Interviewer: The target is a C-type lysozyme inhibitor domain-containing protein from Nitratireductor arenosus.

Target sequence: MADGSGADAGRASAPRGKATYRCDDGARMAVENRGASVIVTVDDSAPIILPASPADSRIRYGAPPYALLLDRNEALLMKSGAAPNTCRR

Starting minibinder: MSKLEKAVEELEKVLSKYAKQMKENKKKFEEFMEKVLKTKDKKEFEKIYEEGLKEQVKLFLEVDVSSSDLLRIRDLFKEIRENWLKENQ

The two are predicted to dock like this:
């Protein structure tokens, strides 16, 4: 559970961690944000590890056939051959 | 110009930056932009929009689009749908 209070002026890094999204297709998506990569689990499927692409990005993650675009409380989950799935937390 | 027409024009501008990298995508997006401006039928629009979203995924996976342009394209698709509905309800 992320603590949103910024207690000190010298914060070393932004919070990382786990979040659960609800998607437009009804799926539940868990994302563990590690900064340089994310672990994505949709419902009860096997986790998918997606590196930042490019490596210094903190909003774009992907490895074919998947991509994930993070923007505030939204995530856009993409898979080759399908329409994107909009998910919110 | 209508807000729908303006959103389509902005989408075309962003996509033109990647014209040399696009292959089949280019024709598909041109068809999308033409069709969303022509159609007046909601069921037809929904089909056109769904195909456009699939092409957006192909673009994100196949073309080296910058992160800022990915977010812009995602937002422009939302604007196109919102404005089509306002103008054709």
């Amino acid at each position: 559970m992320a603590d949103g209070s910024g207690a000190d002026a010298g914060r070393a890094s932004a919070p990382r961690g786990k979040a659960t999204y609800r998607c437009d297709d009804g799926a539940r998506m868990a994302v563990e944000n590690r900064g340089a990569s994310v672990i994505v689990t949709v419902d009860d499927s096997a986790p998918i590890i997606l590196p930042a692409s490019p490596a210094d990005s903190r909003i774009r993650y992907g490895a074919p056939p998947y991509a994930l675009l993070l923007d505030r409380n939204e995530a856009l989950l993409m898979k080759s051959g399908a329409a994107p799935n909009t998910c919110r937390r | 110009m209508s807000k729908l027409e303006k959103a389509v024009e902005e989408l075309e501008k962003v996509l033109s930056k990647y014209a040399k990298q696009m292959k089949e995508n280019k024709k598909k997006f041109e068809e999308f932009m033409e069709k969303v401006l022509k159609t007046k039928d909601k069921k037809e629009f929904e089909k056109i929009y769904e195909e456009g979203l699939k092409e957006q995924v192909k673009l994100f996976l196949e073309v080296d689009v910058s992160s800022s342009d990915l977010l812009r394209i995602r937002d422009l698709f939302k604007e196109i749908r919102e404005n089509w509905l306002k103008e054709n309800q």

Designer: Every structure and outcome here is a computed prediction, with no lab measurement behind it.

Interviewer: What is the expected binding outcome of E50Q with L70F?

Designer: Probably improved binding, and this variant becomes the baseline. On binder helix 4, Leu70 touches the target's Leu69, whereas Phe70 reaches its Leu76 and Met78. Position 50 only grazes the target either way. The ring plausibly suits that hydrophobic patch, but neither mutation is isolated.

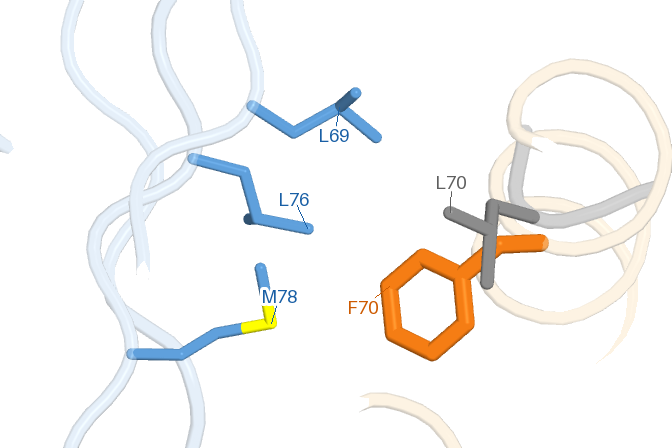
L70F near target Leu69, Leu76 and Met78, with the old binder overlaid on the new pose, the old side chain gray, the new orange and target residues blue. Here and below, any dashes link polar atoms that lie close in one sampled model; some don't hold up in repeat predictions, and the text doesn't count them.

Interviewer: Say what L71F does to the interaction.

Designer: It is predicted to loosen it, so the baseline stays. Phe71 keeps leucine's contacts with target Leu69 and Asp71 and adds Leu76. However, the pose shifts and helix 3 loses contacts with target Ala82 and Pro84, suggesting the ring is too bulky.

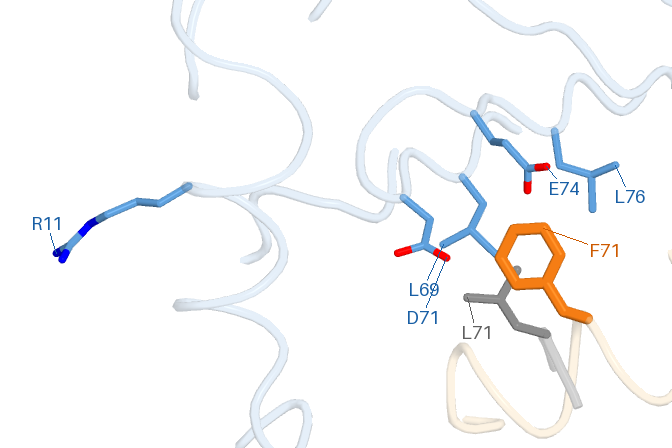
L71F beside target Leu69, Asp71 and Leu76.

Interviewer: What would you expect from L53I with F60V?

Designer: Expect much weaker binding, and neither is kept. On helix 3, Leu53 rests against target Ala83 and Pro84, while Phe60 covers target Arg60, Ala67, Leu69 and Met78. The variant has no reliable pose. Valine may be too short, though either mutation could be responsible.

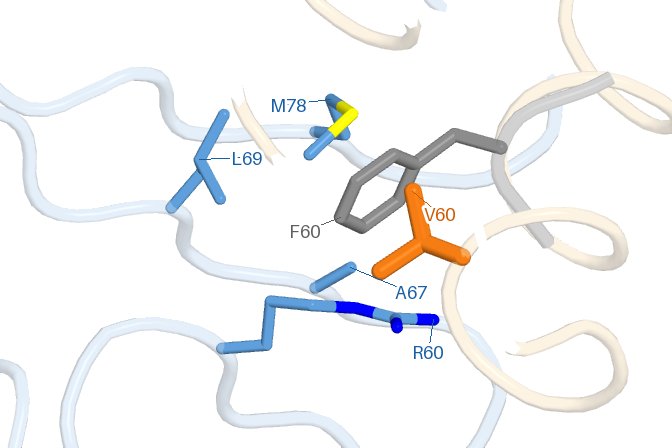
F60V with target Arg60, Ala67, Leu69 and Met78.

Interviewer: True or false: F70Y with L71T makes a weaker binder.

Designer: True, far weaker in the prediction, so both are dropped. Phe70 and Leu71 normally cover target Leu69, Leu76 and Met78 between them, and now no convincing complex emerges. Two new hydroxyls may suit that greasy surface poorly.

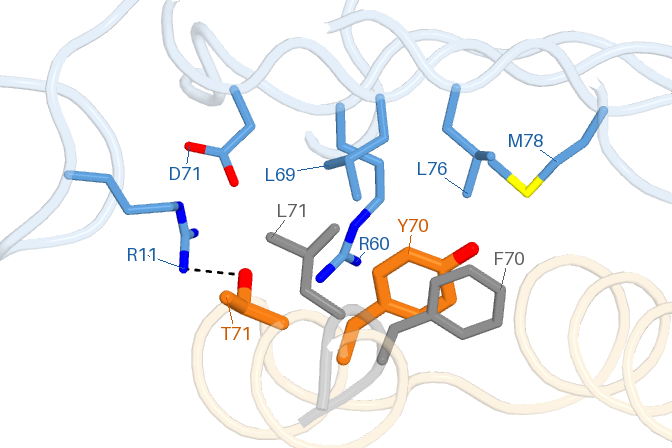
F70Y and L71T near target Leu69, Asp71, Leu76 and Met78.

Interviewer: Summarise the binding consequence of R74N.

Designer: Sharply reduced predicted binding, so Arg74 stays. This helix 4 residue forms a salt bridge with target Glu74 and lies against target Leu76. Short, neutral asparagine presumably replaces neither contact, and the pose becomes uncertain.

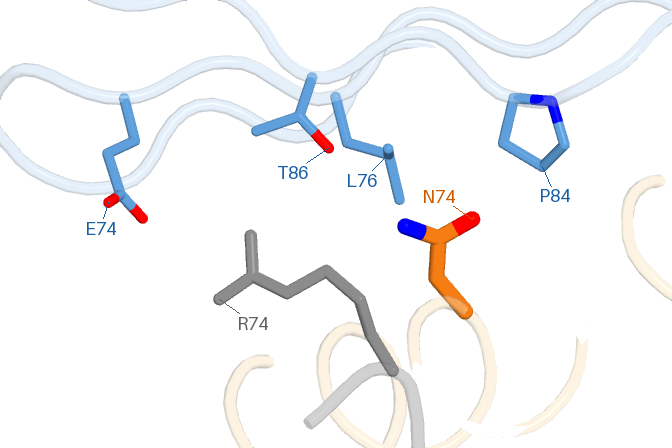
R74N near target Glu74 and Leu76.

Interviewer: Is the K78R variant predicted to bind more strongly?

Designer: Yes, it appears to, and it becomes the baseline. Lys78, on helix 4, sits near the target's like-charged Arg88. Arginine does too, but adds a salt bridge to target Glu74 and a hydrogen bond to target Thr86. These seemingly outweigh a lost bridge between binder Asp64 and target Arg60.

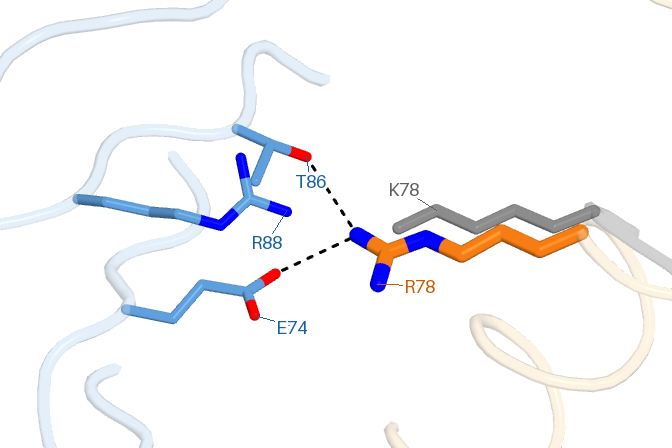
K78R with target Glu74, Thr86 and Arg88.

Interviewer: What is the expected outcome of V57T?

Designer: Probably improved binding, and it is carried forward. Val57, on helix 3, contacts target Met78, Ala83 and Pro84. Threonine is similar in shape and keeps the Met78 contact, while hydrogen bonding to the backbone of target Ala82, the likely source of the gain.

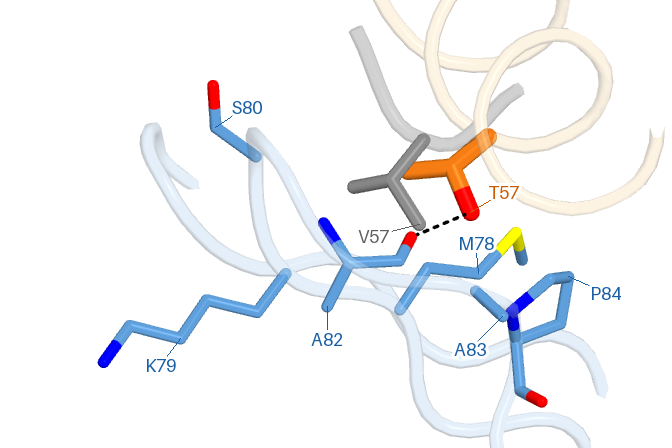
V57T among target Met78, Ala82, Ala83 and Pro84.

Interviewer: What does T57Q with L71M do to the interaction?

Designer: It loosens it greatly in the model, and both are discarded. No dependable pose remains. Glutamine may be too long for threonine's backbone bond, or methionine may fit poorly where leucine meets target Leu69 and Asp71.

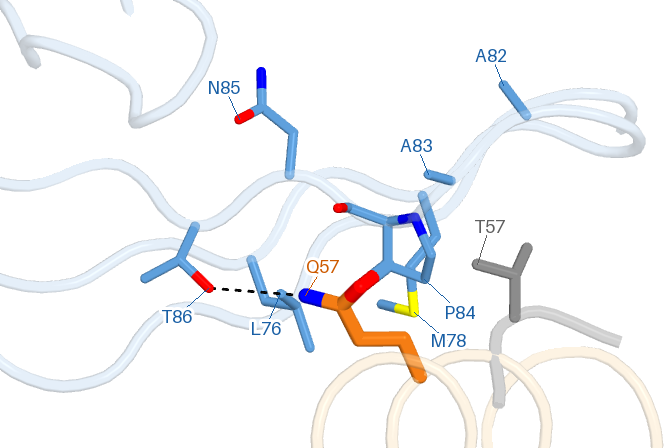
T57Q near target Met78, Ala82 and Pro84.

Interviewer: What would you expect from L71A?

Designer: Much weaker binding, likely, so leucine stays. Alanine loses the packing against target Leu69 and only brushes target Arg11 and Asp71. Since phenylalanine also fares worse, the site seems to need a medium-sized hydrophobic group.

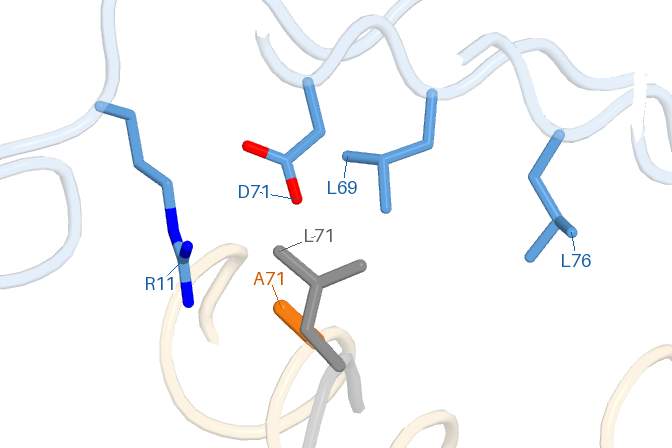
L71A with target Arg11, Leu69 and Asp71.

Interviewer: True or false: V65Y weakens binding.

Designer: True, it is predicted to become far weaker, and is not kept. Val65, in the loop between helices 3 and 4, makes a backbone hydrogen bond to target Arg60. Tyrosine holds no stable contact, although binder Phe60 and Leu61 gain some. Perhaps the loop accommodates a ring badly.

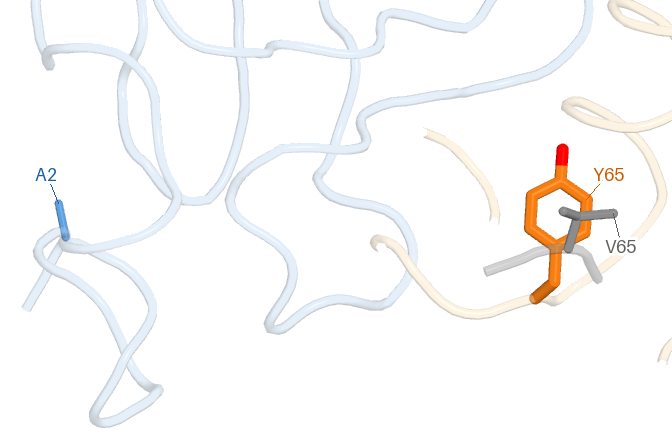
V65Y with target Ala2.

Interviewer: Summarise the consequence of F60M.

Designer: Enhanced predicted binding, giving a new baseline. Methionine keeps phenylalanine's contacts with target Arg60, Ala67 and Met78 but gives up Leu69. Binder Leu61 now meets target Pro65, and binder Ser67 meets target Ile59. A flexible side chain may let these neighbours settle closer.

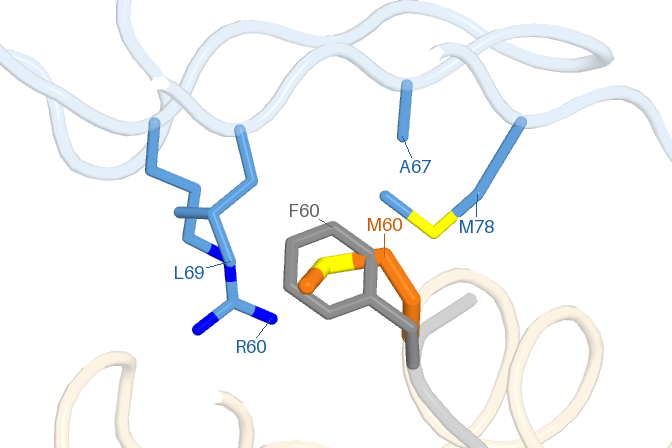
F60M with target Arg60, Ala67, Leu69 and Met78.

Interviewer: Is V65W predicted to bind more strongly?

Designer: No, it appears to bind far more weakly, so valine remains. Tryptophan preserves the backbone bond to target Arg60, so the contacts don't explain the drop. As with tyrosine, bulk in the loop is a possible cause.

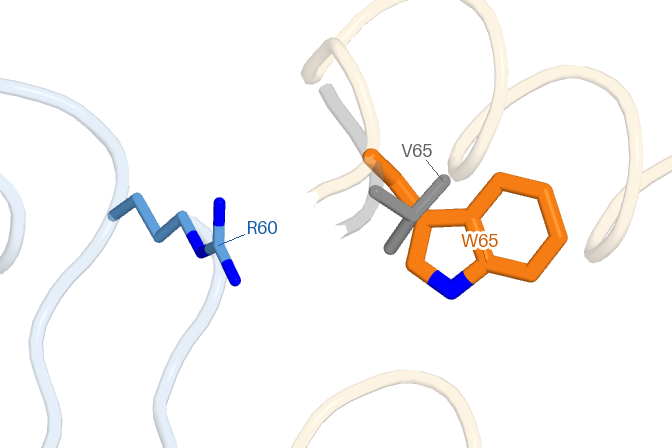
V65W beside target Arg60.

Interviewer: What is the expected outcome of V65Q with F70Y?

Designer: Probably diminished binding, leaving the baseline unchanged. Gln65 loses valine's bond to target Arg60. Tyr70 hydrogen bonds to that arginine but leaves target Met78, and binder Leu71 comes off target Leu69. The new bond may not repay the lost packing, though the two mutations can't be separated.

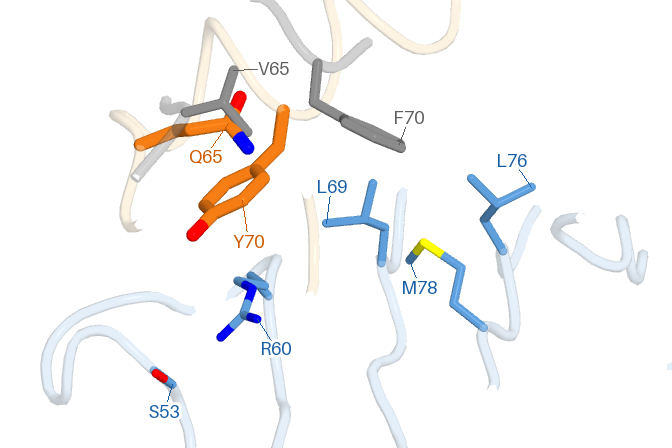
V65Q and F70Y near target Arg60, Leu69 and Met78.

Interviewer: Say what S66L does to the interaction.

Designer: Nothing notable is predicted, and serine stays. This loop residue only skims target Arg60, and leucine finds no lasting partner, so the position seems to contribute little.

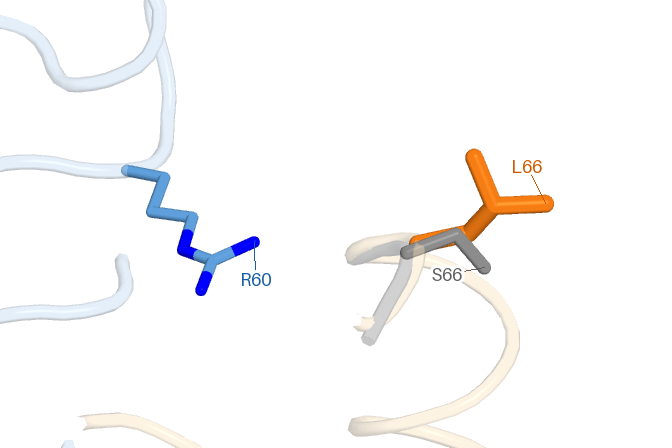
S66L near target Arg60.

Interviewer: What would you expect from F70I?

Designer: Expect much weaker binding, so Phe70 is retained. Isoleucine touches target Leu69 but no longer reaches Met78, and contacts with target Ile59, Arg60 and Ala82 disappear elsewhere. Being hydrophobic is apparently insufficient without the ring's reach.

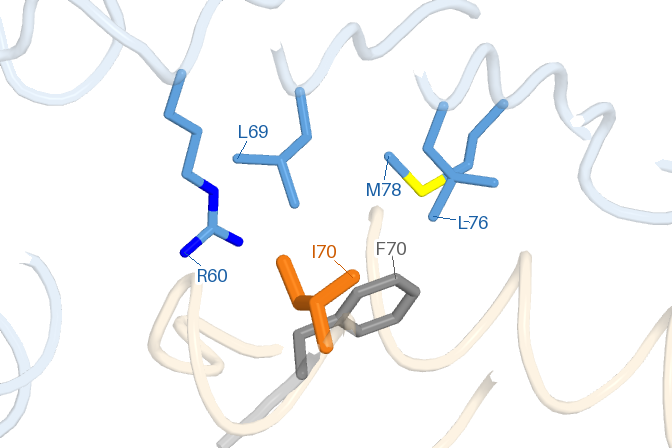
F70I with target Arg60, Leu69 and Met78.

Interviewer: True or false: L61I makes a weaker binder.

Designer: False, predicted binding barely shifts, and the baseline stands. This helix 3 position trades target Pro65 and Ser80 for Ala67 and Lys79, while binder Asp64 regains its bridge to target Arg60. The exchange looks roughly even.

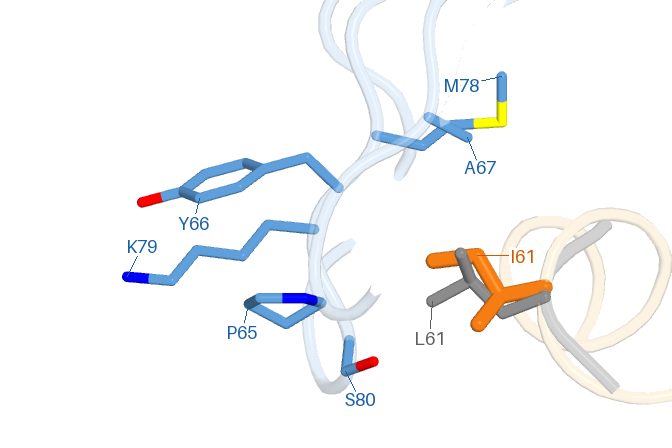
L61I among target Pro65, Ala67, Lys79 and Ser80.

Interviewer: Summarise the consequence of L53I alone.

Designer: Reduced predicted binding, so leucine stays. Both side chains touch target Ala83, but binder Lys54 loses target Ala82 and binder Leu61 loses target Pro65, despite new contacts elsewhere. Branching close to the backbone may unsettle helix 3.

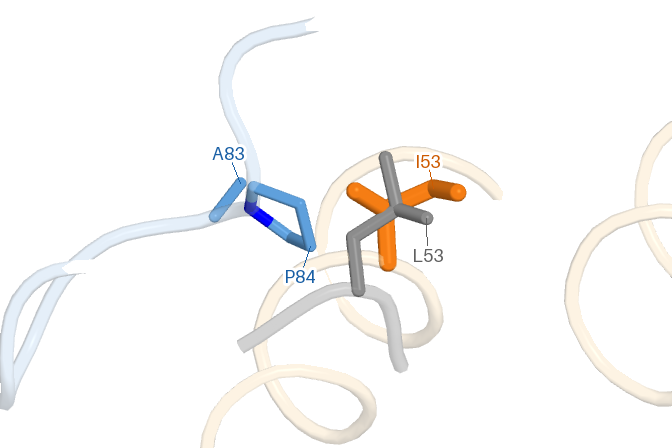
L53I beside target Ala83 and Pro84.

Interviewer: Is T57V predicted to bind more strongly?

Designer: No, it appears weaker, and threonine stays. Valine recovers packing on target Met78, Ala83 and Pro84 but forfeits the hydrogen bond to Ala82. This reversal supports the idea that the bond is worth more than the packing.

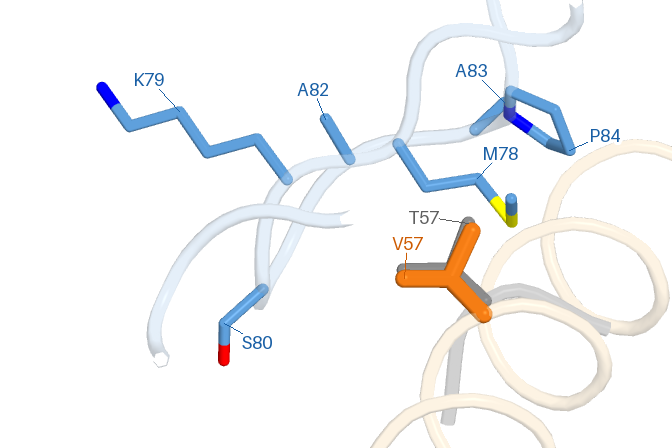
T57V with target Met78, Ala82, Ala83 and Pro84.

Interviewer: Which design is best overall?

Designer: The one carrying E50Q, V57T, F60M, L70F and K78R. It has a confidently modelled interface and is predicted to bind far better than the start.

Final sequence: MSKLEKAVEELEKVLSKYAKQMKENKKKFEEFMEKVLKTKDKKEFEKIYQEGLKEQTKLMLEVDVSSSDFLRIRDLFREIRENWLKENQ

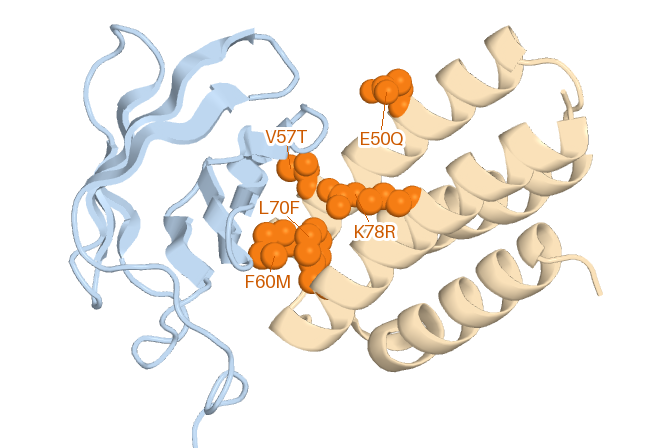
The whole final complex, with the target pale blue, the binder pale orange and side chains that differ from the start as orange spheres.

Interviewer: What does this target want from a binder?

Designer: The predictions favor hydrophobic cover over the target's strand residues Ala67, Leu69 and Met78, supplied by a flexible Met60, an aromatic Phe70 and a medium-sized Leu71. Beside them, they favor arginines at binder positions 74 and 78, both pairing with target Glu74. At the target's Ala82 and Ala83 loop, they favor the binder's Leu53 for packing and Thr57 for a hydrogen bond to the backbone.

Binder positions 61 and 66 tolerate the substitutions tried. The predictions argue against large rings at 65, alanine or phenylalanine at 71, isoleucine at 53 or 70, and a short, neutral residue at 74.